# Antibody variants against subtilisin inhibitor 1

## The starting design

The binder is an antibody Fv, and its target is subtilisin inhibitor 1 from Acorus calamus.

Target sequence: MADQKASATRAPKNEWPEVVGLTAEEAQNRIKQDMGVVHFQVVPQGNYVTMDHRPQRVRIFIDPDNKVSRPPRIG

Starting design: VH: QVQLQESGAEVMKPGASVKISCKATGYTITDYAMEWVKQRPGHGLEWIGEIYPGDGVTYYNEKFKGKATFTADTSSNTAYMQLSSLTSEDSAVYYCARNSYGEDYWGQGTTLTVSS VL: DIELTQSPATLSVTPGDSVSLSCRASQSINTHLHWYQQKSHESPRLLIKYATTLQSGIPSRFSGSGSGTDFTLSINSVETEDFGMYFCQQRGKYPLTFGGGTKLEIK

A model of the two together, with the target as the first chain:
Amino acid sequence: MADQKASATRAPKNEWPEVVGLTAEEAQNRIKQDMGVVHFQVVPQGNYVTMDHRPQRVRIFIDPDNKVSRPPRIG
Amino acid sequence: QVQLQESGAEVMKPGASVKISCKATGYTITDYAMEWVKQRPGHGLEWIGEIYPGDGVTYYNEKFKGKATFTADTSSNTAYMQLSSLTSEDSAVYYCARNSYGEDYWGQGTTLTVSS
Amino acid sequence: DIELTQSPATLSVTPGDSVSLSCRASQSINTHLHWYQQKSHESPRLLIKYATTLQSGIPSRFSGSGSGTDFTLSINSVETEDFGMYFCQQRGKYPLTFGGGTKLEIK
Repeated sequence: MADQKASATRAPKNEWPEVVGLTAEEAQNRIKQDMGVVHFQVVPQGNYVTMDHRPQRVRIFIDPDNKVSRPPRIG
Repeated sequence: QVQLQESGAEVMKPGASVKISCKATGYTITDYAMEWVKQRPGHGLEWIGEIYPGDGVTYYNEKFKGKATFTADTSSNTAYMQLSSLTSEDSAVYYCARNSYGEDYWGQGTTLTVSS
Repeated sequence: DIELTQSPATLSVTPGDSVSLSCRASQSINTHLHWYQQKSHESPRLLIKYATTLQSGIPSRFSGSGSGTDFTLSINSVETEDFGMYFCQQRGKYPLTFGGGTKLEIK
């Protein structure tokens, strides 16, 4: 899976490790503060995802307790 | 070079439907949202909504639900907007655009004239 | 919906003047405010993104400031090619909305 690396000076943020452990709703709200409107895909544990990379999607993986289980990233 | 080429101007009668196309070159439309914007003289710019052609998800401005319908054809790399039940209020220039995350790509605009 | 109120509706100026255009949001949009220029018979053109970031290829006489609800586009020493319409757009909350515009015209 491709990760975007943070870049210098005024580059858009591309990952949110700080939301791991938050609920999906809390994570979405935090990410919207940085990006404005966002196309989210919430992925429950065990669900398949496509192997594509989409520059305007943010996937939010959640455990059974509705907690973000890994850093959300653009992709 | 990213370019968005819209279909040509249309003159329509009230009650008809029209389908405006937006052909993208220089990128694959499944990677980015395509937005649609209406501009009438004296009324400024109105965001109609957007489609994410990669998964088909759409977001409509509530003012345009039932009026506008977005589709995309990935094989031709073309997005479409259909406007139904046309009235004189639909006379405008319509733009497609790819503007998320500080991008700035616009079609040239399609002029629609609806007259009795 | 988030309303964007632009003022003034019209600015009449002489080339060389410096001007400021206002955009006020009905609720906070953090920095998700973008400025566009539109000349007659053309598509809009992005000037400033995220309230303050100058778009590549835009002259440095353009600048933006503000966050939250109050935003300003400044043009230092207006040139003849700057006359036209200026719109703000918010991208903080759906539906995306535009301001009503400011017309910059020659005095």

Numbering runs sequentially along each chain. All structures and outcomes here are computed predictions, not assay results.

The light chain meets target residues Gln33 to Val37, where a helix gives way to a loop. Light-chain His32 lies against target Met35 and Gly36, while light-chain Arg91, Tyr94 and Leu96 gather around target Val37. Heavy-chain CDR-H2 surrounds target His39, CDR-H1 follows the target's Arg54–Gln56 loop, and heavy-chain Tyr101 spans target Met35 and Gln56.

Each variant makes one swap in the template, the best design so far, and is compared with it.

## Light-chain p.Tyr94Arg

True or false: p.Tyr94Arg would cost the binder some binding.

Prediction: False; it gains a great deal. Arginine keeps this CDR-L3 position against target Val37 and adds a hydrogen bond to the target's Val38 backbone. Heavy-chain Tyr101 also gains one to the Val37 backbone. Arginine's long stem and polar tip plausibly suit a hydrophobic side chain beside exposed backbone. This variant becomes the template.

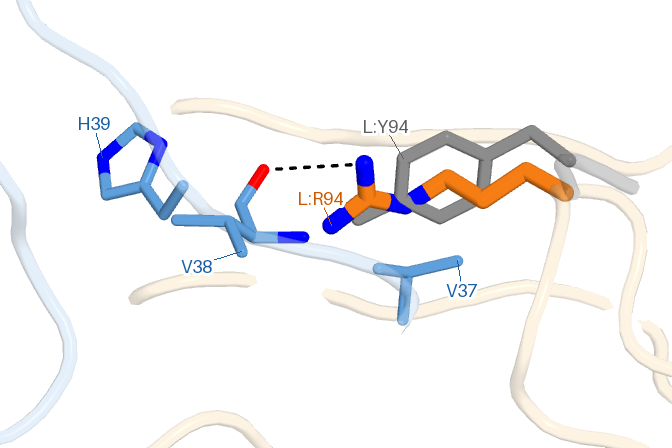
Light-chain p.Tyr94Arg, with the old side chain gray, the new one orange, and target Val37, Val38 and His39 blue. Dashes in these pictures mark polar contacts in a single prediction; the text follows the consensus of the predictions, so the two can differ.

## Light-chain p.Arg94Thr

Would p.Arg94Thr be a gain or a loss for binding?

Prediction: A large loss. The variant has no reliable placement on the target. Threonine is probably too short to cover target Val37 and reach the Val38 backbone as arginine does.

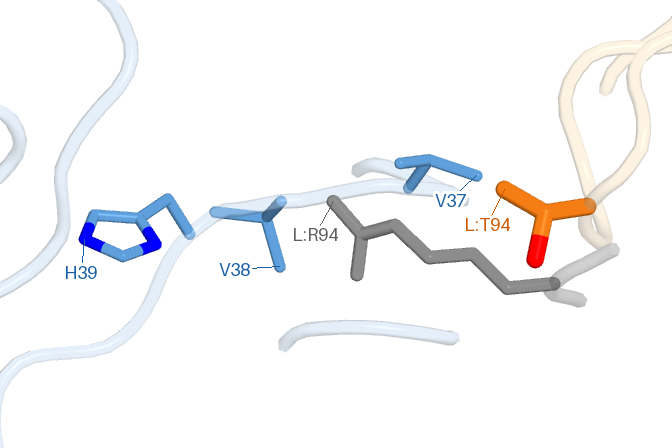
Light-chain p.Arg94Thr with target Val37, Val38 and His39.

## Light-chain p.Arg94Ser

Should the p.Arg94Ser variant bind worse than the template?

Prediction: Yes, far worse. Again the binding position is uncertain. Serine can form hydrogen bonds, but presumably lacks the reach to replace either arginine contact.

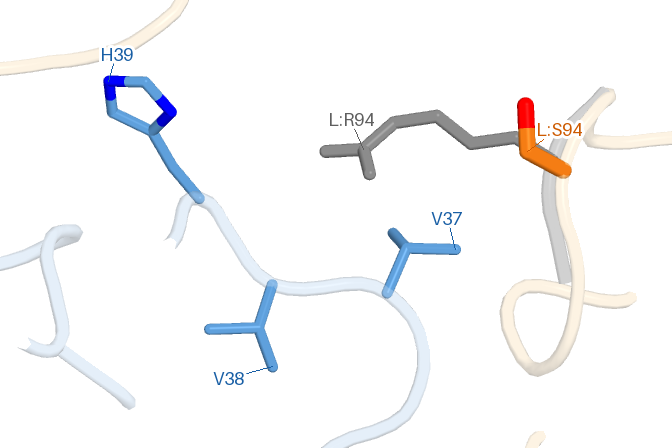
Light-chain p.Arg94Ser, laid onto the template's pose, with target Val37, Val38 and His39.

## Heavy-chain p.Tyr52Asp

What does p.Tyr52Asp do to binding?

Prediction: Binding becomes much weaker. The template's CDR-H2 tyrosine rests against target His39, whereas the variant finds no convincing arrangement. Losing a broad aromatic surface is a likely cause.

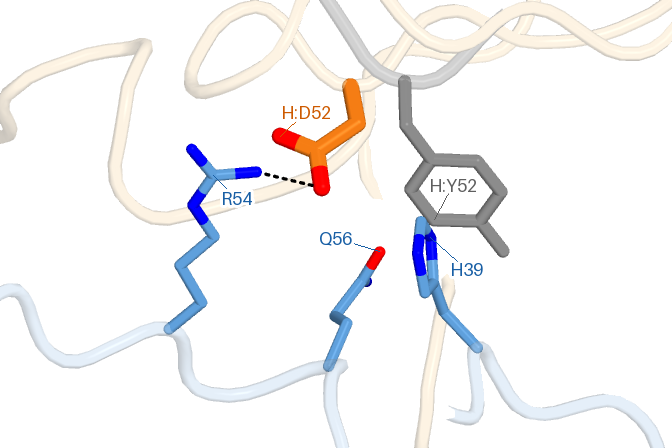
Heavy-chain p.Tyr52Asp with target His39, Arg54 and Gln56.

## Light-chain p.Lys93Glu

True or false: p.Lys93Glu would weaken binding.

Prediction: False; binding improves. Both residues only graze target Val37 from CDR-L3, but light-chain His32 gains a hydrogen bond to the target's Lys32 backbone. The benefit may be indirect, through local charge or loop positioning. This variant becomes the template, keeping light-chain Arg94.

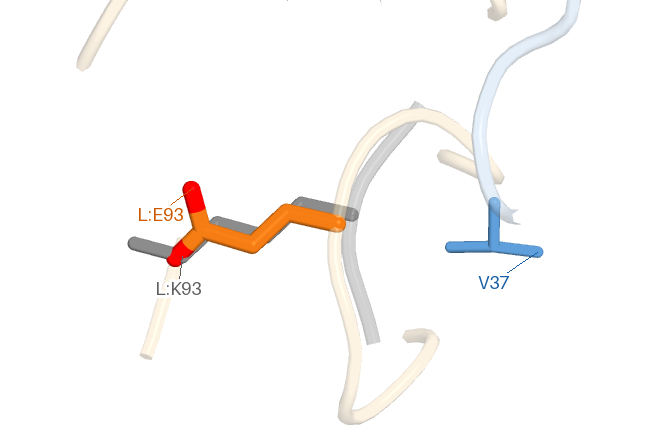
Light-chain p.Lys93Glu with target Val37.

## Heavy-chain p.Tyr101Val

Is p.Tyr101Val a gain or a loss?

Prediction: A large loss. This CDR-H3 tyrosine lies against target Met35 and Gln56 and hydrogen-bonds to the Val37 backbone. Valine makes no consistent contact, apparently too short for the span. Heavy-chain Tyr32 and Asn99 gain contacts, but heavy-chain Tyr59 loses its packing on target His39, and light-chain His32 its bond to target Lys32.

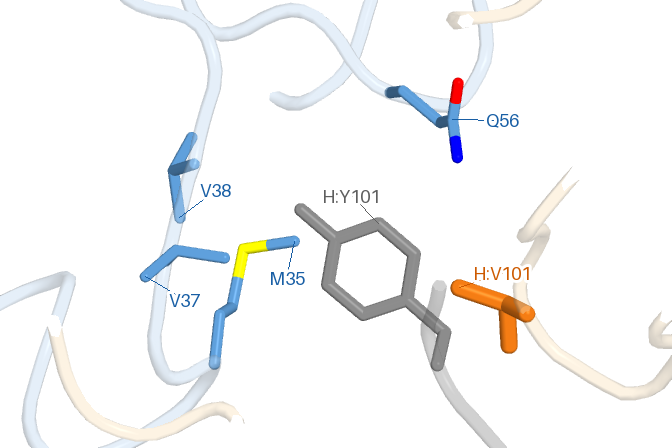
Heavy-chain p.Tyr101Val with target Met35, Val37, Val38 and Gln56.

## Heavy-chain p.Gly54Pro

Should we expect poorer binding from p.Gly54Pro?

Prediction: Yes, much poorer. Proline presses against target Arg54, which glycine only brushes, and heavy-chain Asp31 gains a salt bridge to that arginine. However, heavy-chain Tyr59 loses its packing on target His39, and heavy-chain Tyr101 its bond to target Val37. Rigid proline may distort a CDR-H2 turn that relies on glycine's flexibility.

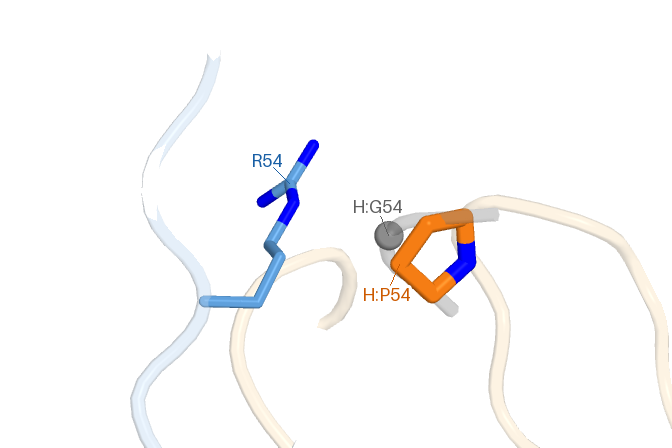
Heavy-chain p.Gly54Pro with target Arg54.

## Heavy-chain p.Tyr101Ile

What consequence does p.Tyr101Ile have for binding?

Prediction: It weakens greatly. Isoleucine just reaches target Met35, giving up tyrosine's contacts with Gln56 and Val37. Light-chain His32 also loses its bond to target Lys32. As with valine, a branched hydrocarbon seems a poor substitute for a ring tipped with a hydroxyl.

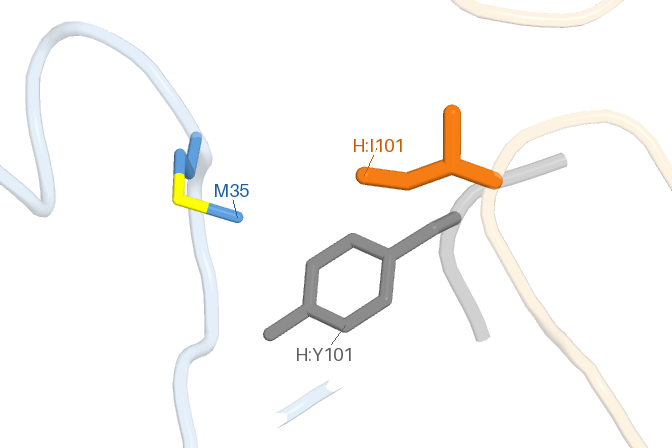
Heavy-chain p.Tyr101Ile with target Met35, the template laid onto the variant's pose.

## Heavy-chain p.Val57Leu

True or false: p.Val57Leu would cost some binding.

Prediction: True, and the cost is large. Both residues sit against target His39, but with leucine, heavy-chain Tyr59 no longer packs there, and the bond between light-chain His32 and target Lys32 disappears. The longer side chain may crowd this part of CDR-H2.

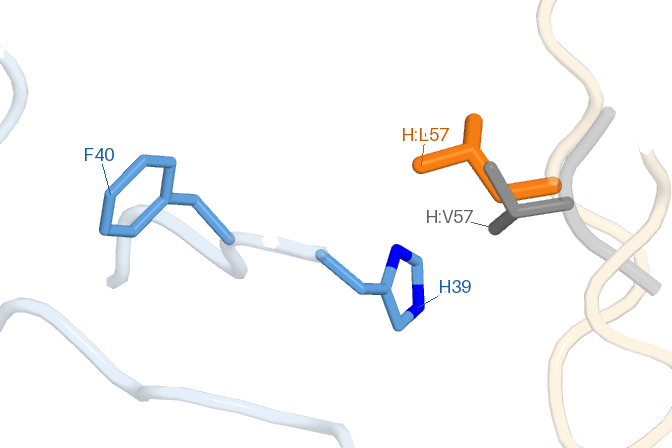
Heavy-chain p.Val57Leu with target His39 and Phe40.

## Light-chain p.Gly92Ser

Would p.Gly92Ser help or hurt binding?

Prediction: Neither; it stays about the same. Both residues skim target Lys32, Gly36 and Val37. This CDR-L3 position seems to have room for a small side chain without profiting from it. The template keeps glycine.

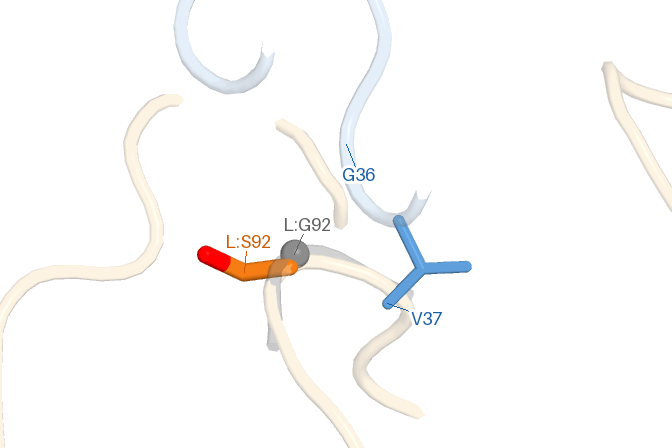
Light-chain p.Gly92Ser with target Gly36 and Val37.

## Heavy-chain p.Tyr52Ser

Is the p.Tyr52Ser variant likely to bind worse than the template?

Prediction: Yes, far worse. The ring that meets target His39 is gone, and no dependable pose emerges. Since neutral serine fares like aspartate, the missing ring is a likelier explanation than charge.

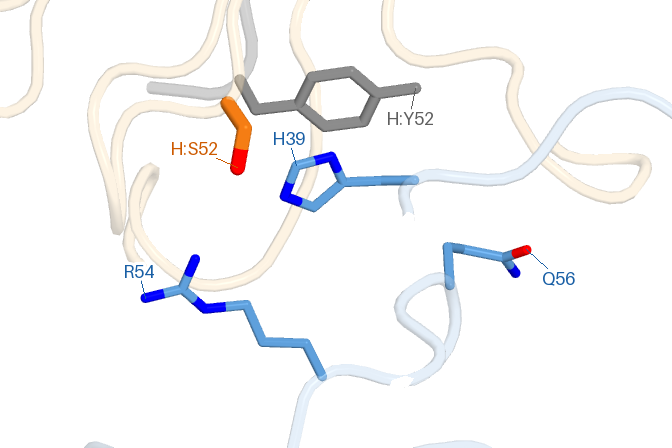
Heavy-chain p.Tyr52Ser with target His39, Arg54 and Gln56.

## Heavy-chain p.Ala33Ser

How does p.Ala33Ser affect binding?

Prediction: It is essentially unchanged. This CDR-H1 residue bonds to target Gln56 through its own backbone, which serine does equally well. Light-chain His32 loses its bond to target Lys32, suggesting that bond alone is not decisive. The template keeps alanine.

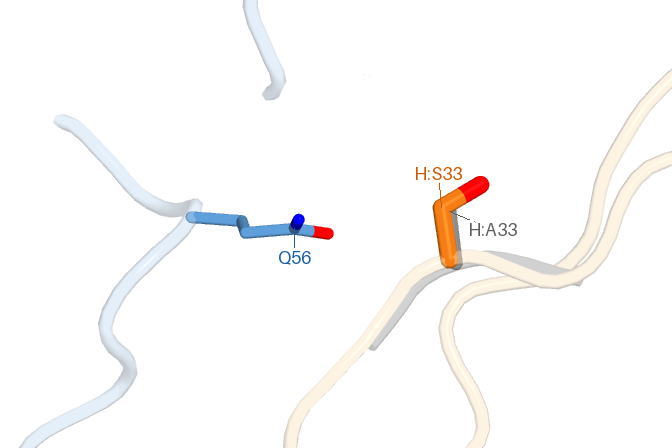
Heavy-chain p.Ala33Ser with target Gln56.

## Light-chain p.Arg94Val

True or false: p.Arg94Val would reduce binding.

Prediction: True, sharply. The variant cannot be placed with confidence. Valine might seem a good partner for target Val37, but it cannot supply arginine's side-chain bond to Val38. It is also short, like threonine and serine, whereas the larger starting tyrosine does reach Val37.

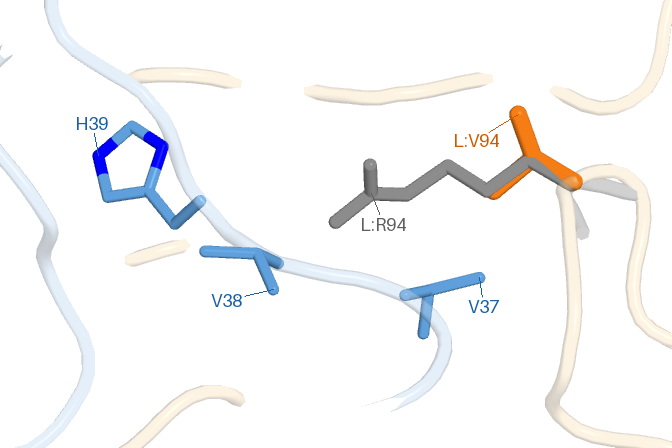
Light-chain p.Arg94Val, laid onto the template's pose, with target Val37, Val38 and His39.

## Heavy-chain p.Ala33Phe

Would p.Ala33Phe bring a gain or a loss?

Prediction: A loss. Phenylalanine keeps the backbone bond to target Gln56 and adds packing against His39 and Gln56. Heavy-chain Tyr52 gains contact with target Arg54 and Gln56, while heavy-chain Tyr59 stops packing on His39. The bulky ring may disturb neighbors that already fit well.

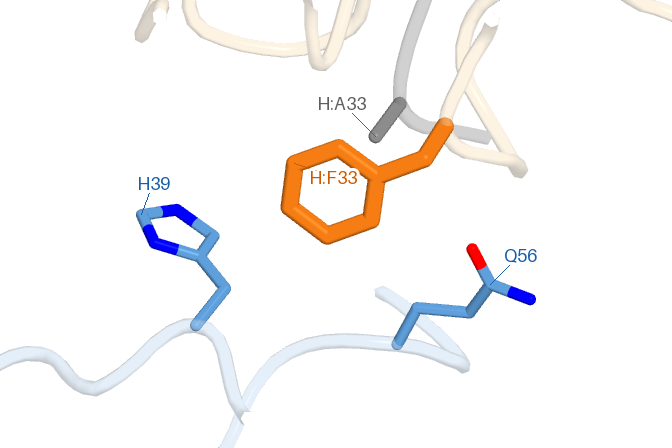
Heavy-chain p.Ala33Phe with target His39 and Gln56.

## Heavy-chain p.Tyr32Gln

Should p.Tyr32Gln leave the binder worse off than the template?

Prediction: Yes, by a wide margin. Glutamine stays against target Gln56 and adds a hydrogen bond to it, as does heavy-chain Ser100. Yet heavy-chain Tyr59 loses its packing on target His39, and heavy-chain Tyr101 its bond to target Val37. The CDR-H1 ring may help seat the heavy chain in a way that extra polar contacts cannot.

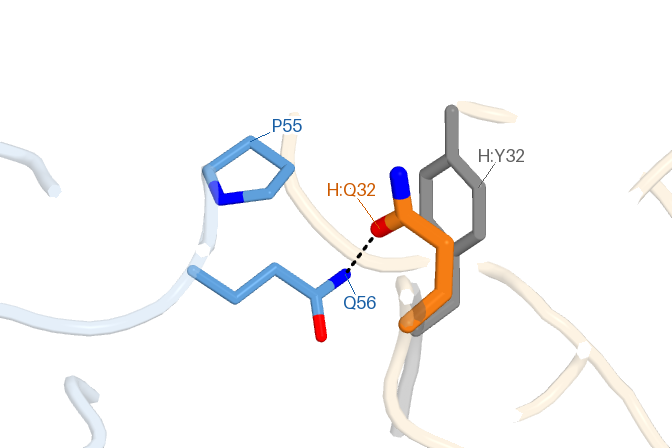
Heavy-chain p.Tyr32Gln with target Pro55 and Gln56.

## Light-chain p.Glu93Tyr

What effect does p.Glu93Tyr have on binding?

Prediction: It becomes much weaker. Tyrosine, like glutamate, hardly meets target Val37, and heavy-chain Tyr59 loses its packing on target His39. These contacts do little to explain so large a drop. Glutamate's lead over both lysine and tyrosine hints that negative charge helps here.

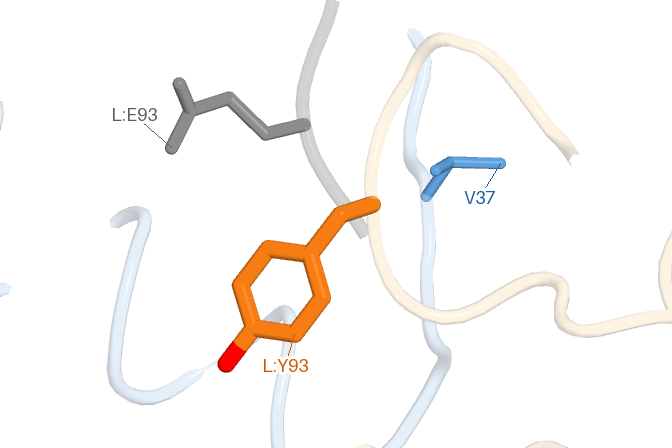
Light-chain p.Glu93Tyr with target Val37.

## Heavy-chain p.Ser100Thr

True or false: p.Ser100Thr would sacrifice some binding.

Prediction: False; binding is roughly retained. Threonine, one methyl larger, turns a glancing CDR-H3 contact with target Gln56 into packing, while heavy-chain Tyr101 loses its bond to target Val37. The two changes may offset each other. The template keeps serine.

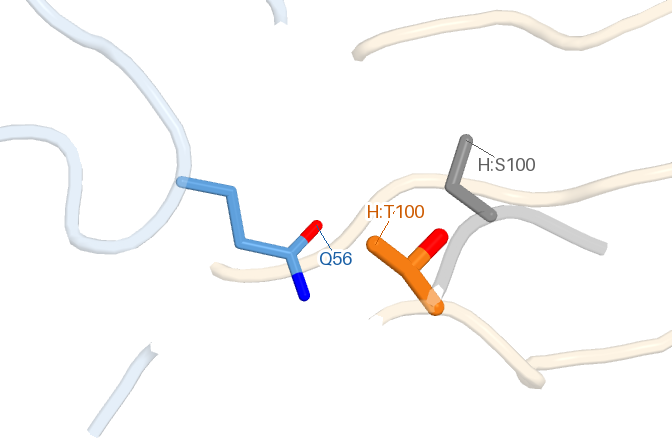
Heavy-chain p.Ser100Thr with target Gln56.

## The best design

The best design carries light-chain p.Tyr94Arg and p.Lys93Glu, with the heavy chain unchanged. It is predicted to bind far better than the starting design, with moderate confidence in the modelled interface.

Final design: VH: QVQLQESGAEVMKPGASVKISCKATGYTITDYAMEWVKQRPGHGLEWIGEIYPGDGVTYYNEKFKGKATFTADTSSNTAYMQLSSLTSEDSAVYYCARNSYGEDYWGQGTTLTVSS VL: DIELTQSPATLSVTPGDSVSLSCRASQSINTHLHWYQQKSHESPRLLIKYATTLQSGIPSRFSGSGSGTDFTLSINSVETEDFGMYFCQQRGERPLTFGGGTKLEIK

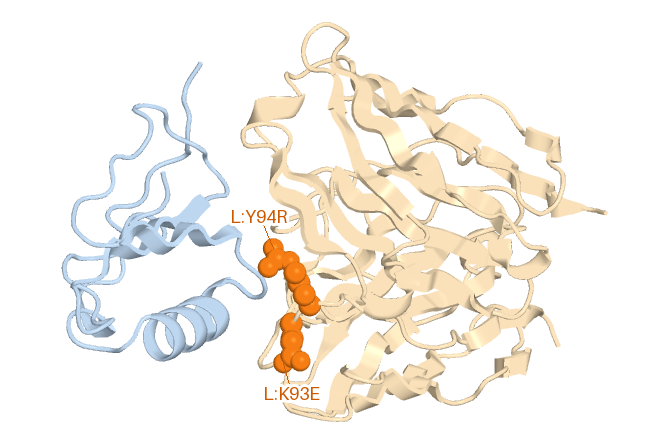
The final complex, with the target pale blue, the binder pale orange, and side chains that differ from the start as orange spheres.

## What does this target want from a binder?

Along the target's Lys32–Val38 stretch, the predictions favor packing combined with hydrogen bonds to exposed target backbone. Light-chain Arg94 provides both through its long, polar-tipped side chain, supported by light-chain His32, Arg91 and Leu96. Glutamate is the preferred residue among those tried at light-chain 93. Heavy-chain 101 favors tyrosine, which links target Met35, Val37 and Gln56.

Around target His39, the predictions favor aromatic heavy-chain Tyr52, compact Val57 and flexible Gly54, with heavy-chain Asp55 and Tyr59 supplying hydrogen bonds. Beside target Gln56, they favor tyrosine at heavy-chain 32 and a small residue at heavy-chain 33.

They disfavor short side chains at light-chain 94 and heavy-chain 52 and 101, extra bulk at heavy-chain 57, a large ring at heavy-chain 33, and proline at heavy-chain 54. Above all, they argue against chasing new contacts at the expense of the existing fit, particularly heavy-chain Tyr59's packing against target His39.